Changing a nanobody against a C-type lectin domain-containing protein

Target sequence: ELLLHLAVLRLNKMITESGGKIFTSNGKYADFDATVEKCQEAGGSIATPRSPGENDAILHFVKTHNTYAYLGIKQSLIPGKFQFLNGAQLSYTNWYSNEPAGKGEEECVEMYTDGTWNDKRCNKNHLIVCQF

Starting nanobody, numbered sequentially like the target: EVQLQESGGGLVQAGGSLRLSCAASGRTISNYEMGWFRQAPGKEREFVAEIILNGIFAYYADSVKGRFTISRDNAKNTVYLQMNSLKPEDTAVYYCAALDRRGREYSYWGQGTQVTVSS

Predicted structure:
Amino acid sequence: ELLLHLAVLRLNKMITESGGKIFTSNGKYADFDATVEKCQEAGGSIATPRSPGENDAILHFVKTHNTYAYLGIKQSLIPGKFQFLNGAQLSYTNWYSNEPAGKGEEECVEMYTDGTWNDKRCNKNHLIVCQF
Amino acid sequence: EVQLQESGGGLVQAGGSLRLSCAASGRTISNYEMGWFRQAPGKEREFVAEIILNGIFAYYADSVKGRFTISRDNAKNTVYLQMNSLKPEDTAVYYCAALDRRGREYSYWGQGTQVTVSS
């Protein structure tokens, strides 16, 4: 029964997978803090791409909803320098040309509909995408 | 590269309604956040409303919340501003604008349409 449920979810494109991670969206929108919280309440965490494959898996939801999603990446103590939420240095990036460009005022990171990243203020309403 | 043209302005009595349209050309607006701004004589241009790519969320200045509604029709390449319960202080030239992804500011502007609300 569990394997059948996963097969239906995959067939209907309700989840995407990369390297053992599963990504999904509940179709709802929230600011950054609420997104982190809601993903944690579901037993996962905010979508955090660590490879091109993971980036593409998240992009599925951003493209199909034609909107943005916050990623699990924030500005460090150094303005303009970004890190994963756990504090680790970014091992993979997919910044849009000349991004980040928020000049220290945009502490959060969004994925745009082409899969590239911009820095952005944390208080916008973006599609919730979680990973498991 | 995107050209914007507003229409629908005019003279209306206080308490009335107007619907502004912003027709875009040159490029589709489906990948642009779109906004409305206004400028009254002798004042700086001020934000009125903004709508995200797919139209599900909009943001409004406090002065217009509950009275104005921004919407978009990406298939018609058009943005709208429905203005209800108009007040004399809403009198201004209204501008449609598109947010350039690379900037952090609206980079494409229409020429504006005059809205005049009489007492």

Every structure and effect on binding described here comes from computation, not experiment.

1. Q: In the binder's CDR2, F57 rests against target Y29 and N125. Tighter or looser binding after F57V? A: Tighter, by prediction, and this variant becomes the baseline. Valine keeps both contacts, so the ring seems dispensable. Binder R101 gains a backbone hydrogen bond with target Y112 but loses contact with Y96, T116 and N118, leaving no clear explanation for the gain.

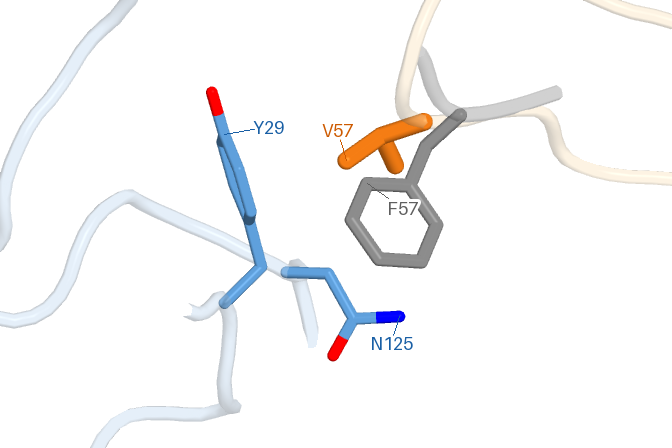
F57V beside target Y29 and N125, with the old side chain gray, the new one orange and target residues blue. In every panel, a dashed line is a polar contact in that particular model; only those that persist from model to model count as bonds in the text.

2. Q: Binder E33, in CDR1, hydrogen-bonds to target Y68. Does E33D damage the interface? A: No, it is predicted to benefit binding, and the change is kept. Aspartate retains the bond and lies against Y68, as binder I52 now does too. The shorter acid probably allows a closer fit around this tyrosine.

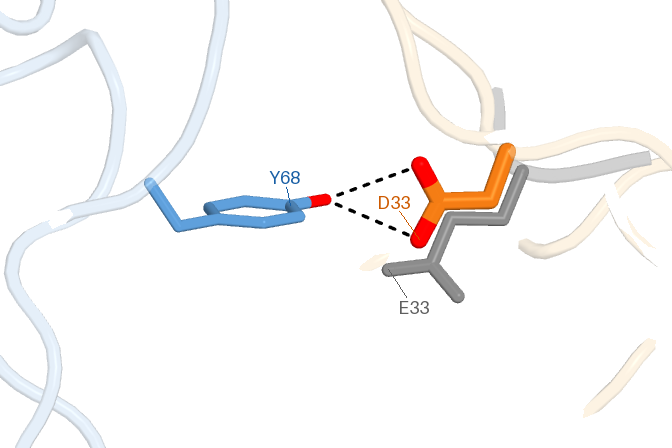
E33D beside target Y68.

3. Q: Binder R104, in CDR3, forms salt bridges with target E99, E106 and D119, touches A101 and hydrogen-bonds to N118. Could R104Q weaken the interaction? A: Yes, the prediction is weaker binding, so the baseline stands. Glutamine makes only a hydrogen bond to E99. This acidic patch appears to need a positive charge.

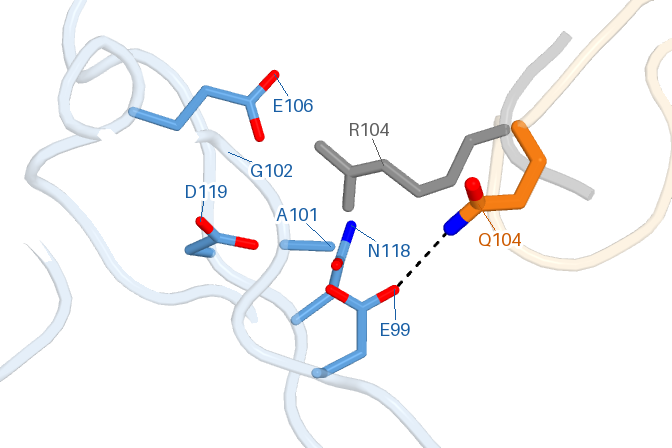
R104Q with target E99, E106, D119 and their neighbors.

4. Q: In CDR3, binder R102 lies against target Y96 and pairs with D114, while G103 has no lasting contact. What do R102P and G103M do together? A: Computed binding becomes stronger, and both join the baseline. P102 only grazes Y96, and M103 makes no consistent contact. Binder R101 recovers target Y96, T116 and N118, while R104 loses its bond to N118. The pair may set the loop in a better shape, but neither change can be credited separately.

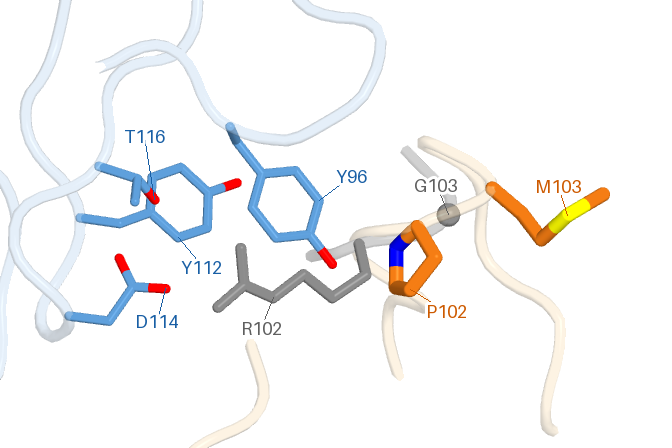
R102P and G103M with target Y96, Y112, D114 and T116.

5. Q: Binder I52, in CDR2, sits against target Y68, and R104 bridges the three target acids. Should we expect improvement from I52M with R104H? A: No, expect a steep decline; the pair is dropped. M52 hardly reaches Y68, and H104 contacts only E99, with no salt bridges. Binder L53 loses target T67, and binder N54 loses its backbone bond with target N66. Either change, or both, could be responsible.

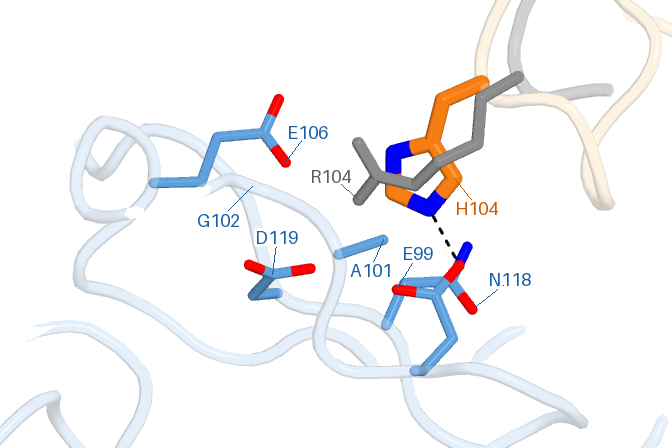
R104H, one of this variant's two changes, with target E99, E106 and D119.

6. Q: Besides forming its salt bridges, binder R104 leans on target E99 and A101 and bonds to the D119 backbone. Could R104H alone boost binding? A: No, it reduces predicted binding and is set aside. Histidine touches and hydrogen-bonds to E99 only, and binder R101 loses its bond to target N118. Shorter and mostly uncharged, histidine probably cannot span the acids.

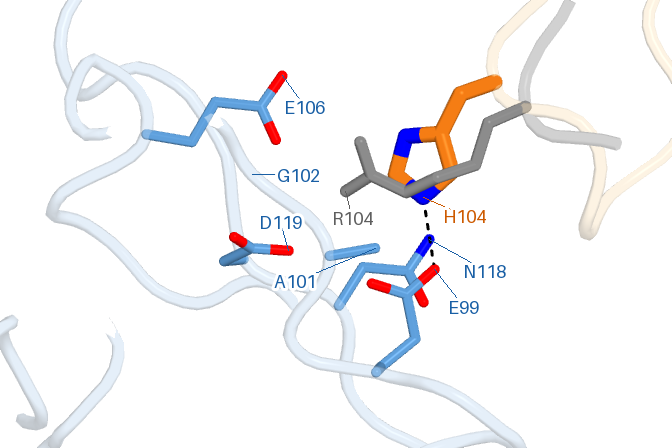
R104H with target E99, A101, E106 and D119.

7. Q: Binder I52 presses on target Y68. Tighter or looser binding after I52M alone? A: Looser in the model, so isoleucine stays. Methionine still meets Y68, but the binder again loses the L53 contact with target T67 and the N54 backbone bond with target N66. Branched isoleucine may brace CDR2 better. Each change from variant 5 thus costs something alone, and the pair costs more.

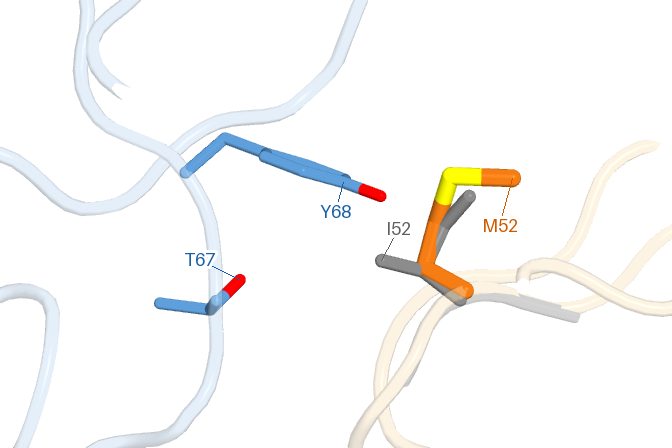
I52M beside target T67 and Y68.

8. Q: Binder Y59, in CDR2, lies along target K124 and hydrogen-bonds to the N125 backbone. Does Y59L harm the interface? A: Yes, predicted binding suffers badly, and the baseline is unchanged. Leucine touches target N123 instead. New contacts appear, including a salt bridge from binder E50 to target K124, but binder S30 and N54 lose hydrogen bonds to target N66, and N54 also loses Y29. Tyrosine may help hold the whole binding face in register.

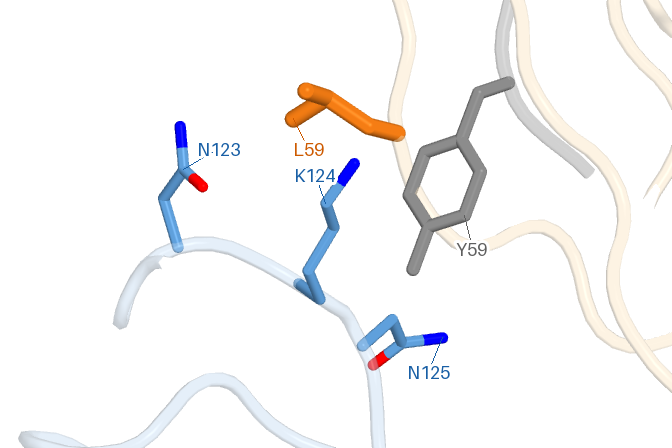
Y59L with target N123, K124 and N125.

9. Q: Binder V57 nestles against target Y29 and N125. Could V57P weaken the interaction? A: Yes, the model weakens it greatly, so valine remains. Proline trades that packing for a backbone hydrogen bond with N125. Although binder E50 and A58 gain contacts, S30 loses target N66, L53 loses T67, and Y59 slides from K124 to N123. Proline's constrained backbone probably shifts how the binder sits.

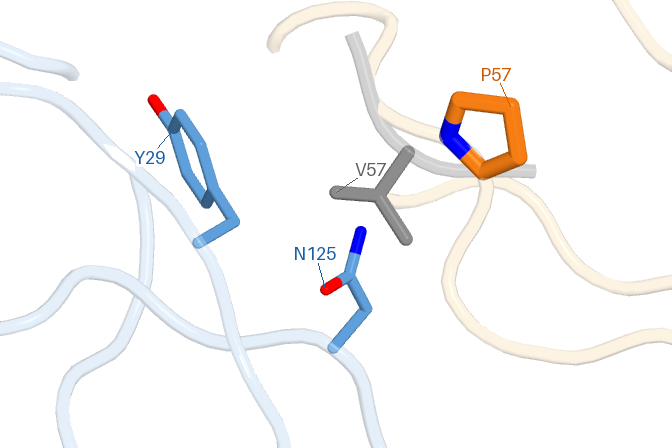
V57P beside target Y29 and N125.

10. Q: Binder I56, in CDR2, also packs against target Y29. What consequence does I56N have? A: Modelled binding becomes weaker, and the change is discarded. Asparagine still touches Y29 and even adds a hydrogen bond. That bond may not repay the loss of a hydrophobic side chain against the ring.

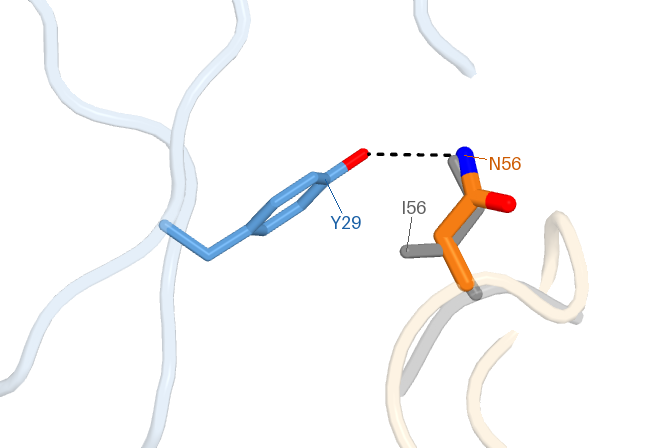
I56N beside target Y29.

11. Q: Binder Y59 contacts target K124 and the N125 backbone. If we introduce Y59N, should the binder improve? A: No, expect a large decline, which leaves the baseline in place. Asparagine holds no lasting contact with the target. It can form hydrogen bonds, but probably lacks the reach.

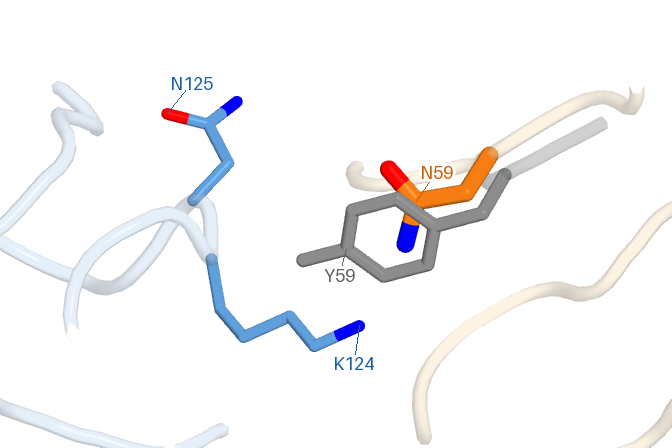
Y59N with target K124 and N125.

12. Q: Binder R104 pairs with target E99, E106 and D119. Could R104S boost binding? A: No, predicted binding falls, and arginine is retained. Serine makes no consistent contact, and binder R101 loses its bond to target N118. As with glutamine and histidine, the missing salt bridges are the likely cause.

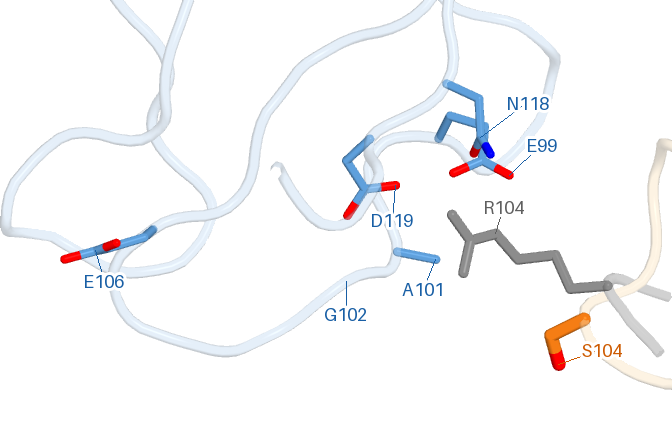
R104S with target E99, E106, D119 and their neighbors.

13. Q: Binder L53, in CDR2, fits against target N66, T67 and Y68. Tighter or looser binding after L53R? A: Looser, by prediction, so leucine stays. Arginine touches target N66 and Y112 and hydrogen-bonds to Y68, Y112 and T113, but no longer packs against T67 or Y68. Binder N54 loses its backbone bond with N66, and binder R104 its packing against target E99. A snug nonpolar fit seems worth more here than extra polar bonds.

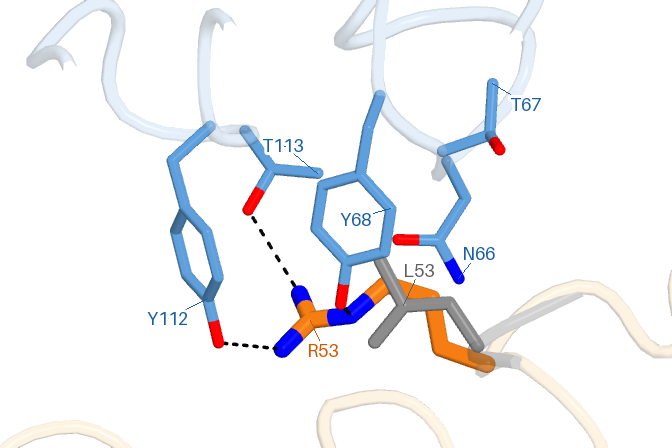
L53R with target N66, T67, Y68, Y112 and T113.

14. Q: Binder Y59 engages target K124 and N125, and R104 engages the acidic patch. Do Y59L and R104H together damage the interface? A: Yes, computed binding suffers greatly, and neither is adopted. L59 touches target N123, and the binder loses hydrogen bonds to N66 while gaining others at N125. H104 now reaches target E99, A101, E106 and D119, but forms no salt bridges. Y59L alone already causes a large drop, and histidine's wider contacts bring no rescue.

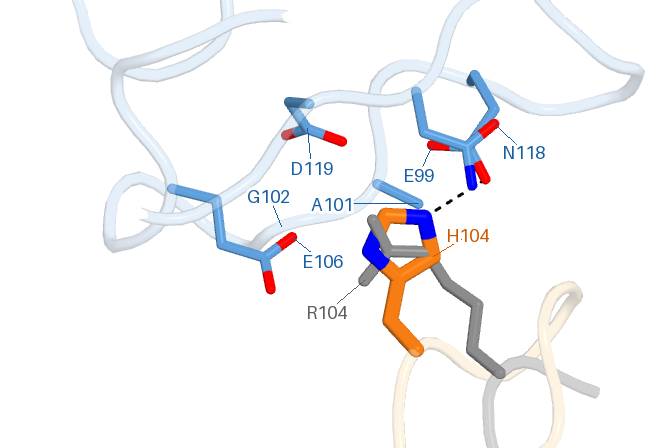
R104H, one of the two changes, with target E99, A101, E106 and D119.

15. Q: Binder Y59 lays its ring against target K124 and bonds to the N125 backbone. Could Y59S weaken the interaction? A: Yes, it is predicted to weaken it sharply, and tyrosine is kept. Serine has a hydroxyl but makes no lasting contact. Together with leucine and asparagine, it suggests that this position needs both the ring and a hydroxyl at its tip.

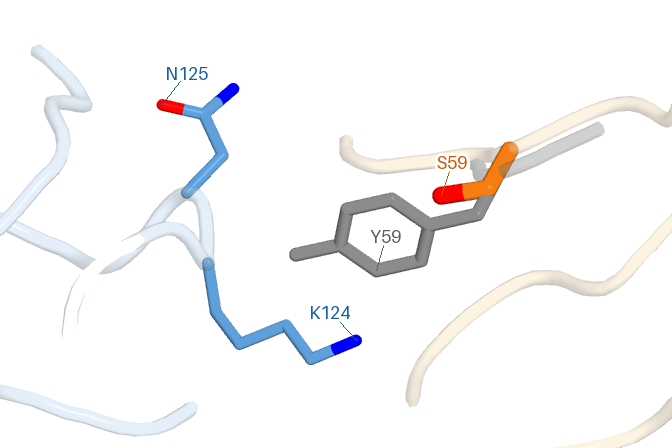
Y59S with target K124 and N125.

16. Q: In CDR3, binder R104 bridges the target acids, while S107 has no regular contact. What follows from R104H with S107D? A: Predicted binding becomes much weaker, and the pair is dropped. H104 touches only target A101, and D107 makes no consistent contact. The loss exceeds that of R104H alone, perhaps because added negative charge is unwelcome near an acidic surface, though S107D is never tried by itself.

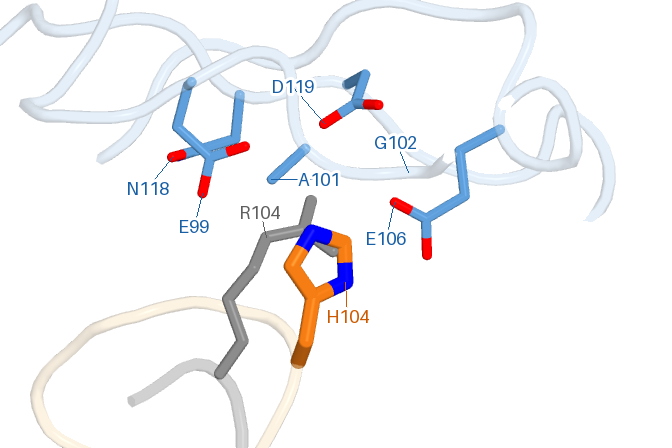
R104H, one change of the pair, with target E99, A101, E106 and D119.

The best design is variant 4, which carries E33D, F57V, R102P and G103M. It is predicted to bind far better than the starting nanobody, with a confidently modelled interface.

Final sequence: EVQLQESGGGLVQAGGSLRLSCAASGRTISNYDMGWFRQAPGKEREFVAEIILNGIVAYYADSVKGRFTISRDNAKNTVYLQMNSLKPEDTAVYYCAALDRPMREYSYWGQGTQVTVSS

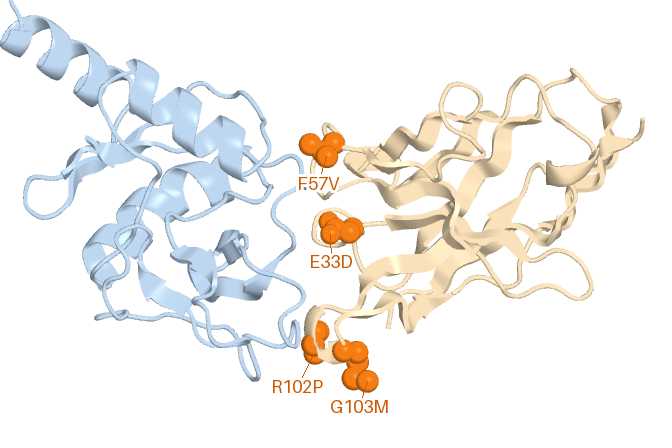
The final complex, with the target pale blue, the binder pale orange and side chains that differ from the start as orange spheres.

For this target, the predictions favor a binder with arginine at 104, facing target E99, E106 and D119, and tyrosine at 59, reaching target K124 and N125. Around target Y68 they favor a short acid at binder 33 and the aliphatic I52 and L53. Against target Y29 they favor hydrophobic I56 and compact V57. Binder S30 and N54 bond to target N66, and binder R101 pairs with target D114 while lying against Y96 and Y112, though none of these three is itself varied. Binder P102 and M103 are supported only as a pair.

The predictions argue against removing the charge at binder 104, shortening Y59, or placing methionine at 52 or proline at 57. They also argue against trading hydrophobic packing at 53 or 56 for polar side chains, even when these add hydrogen bonds.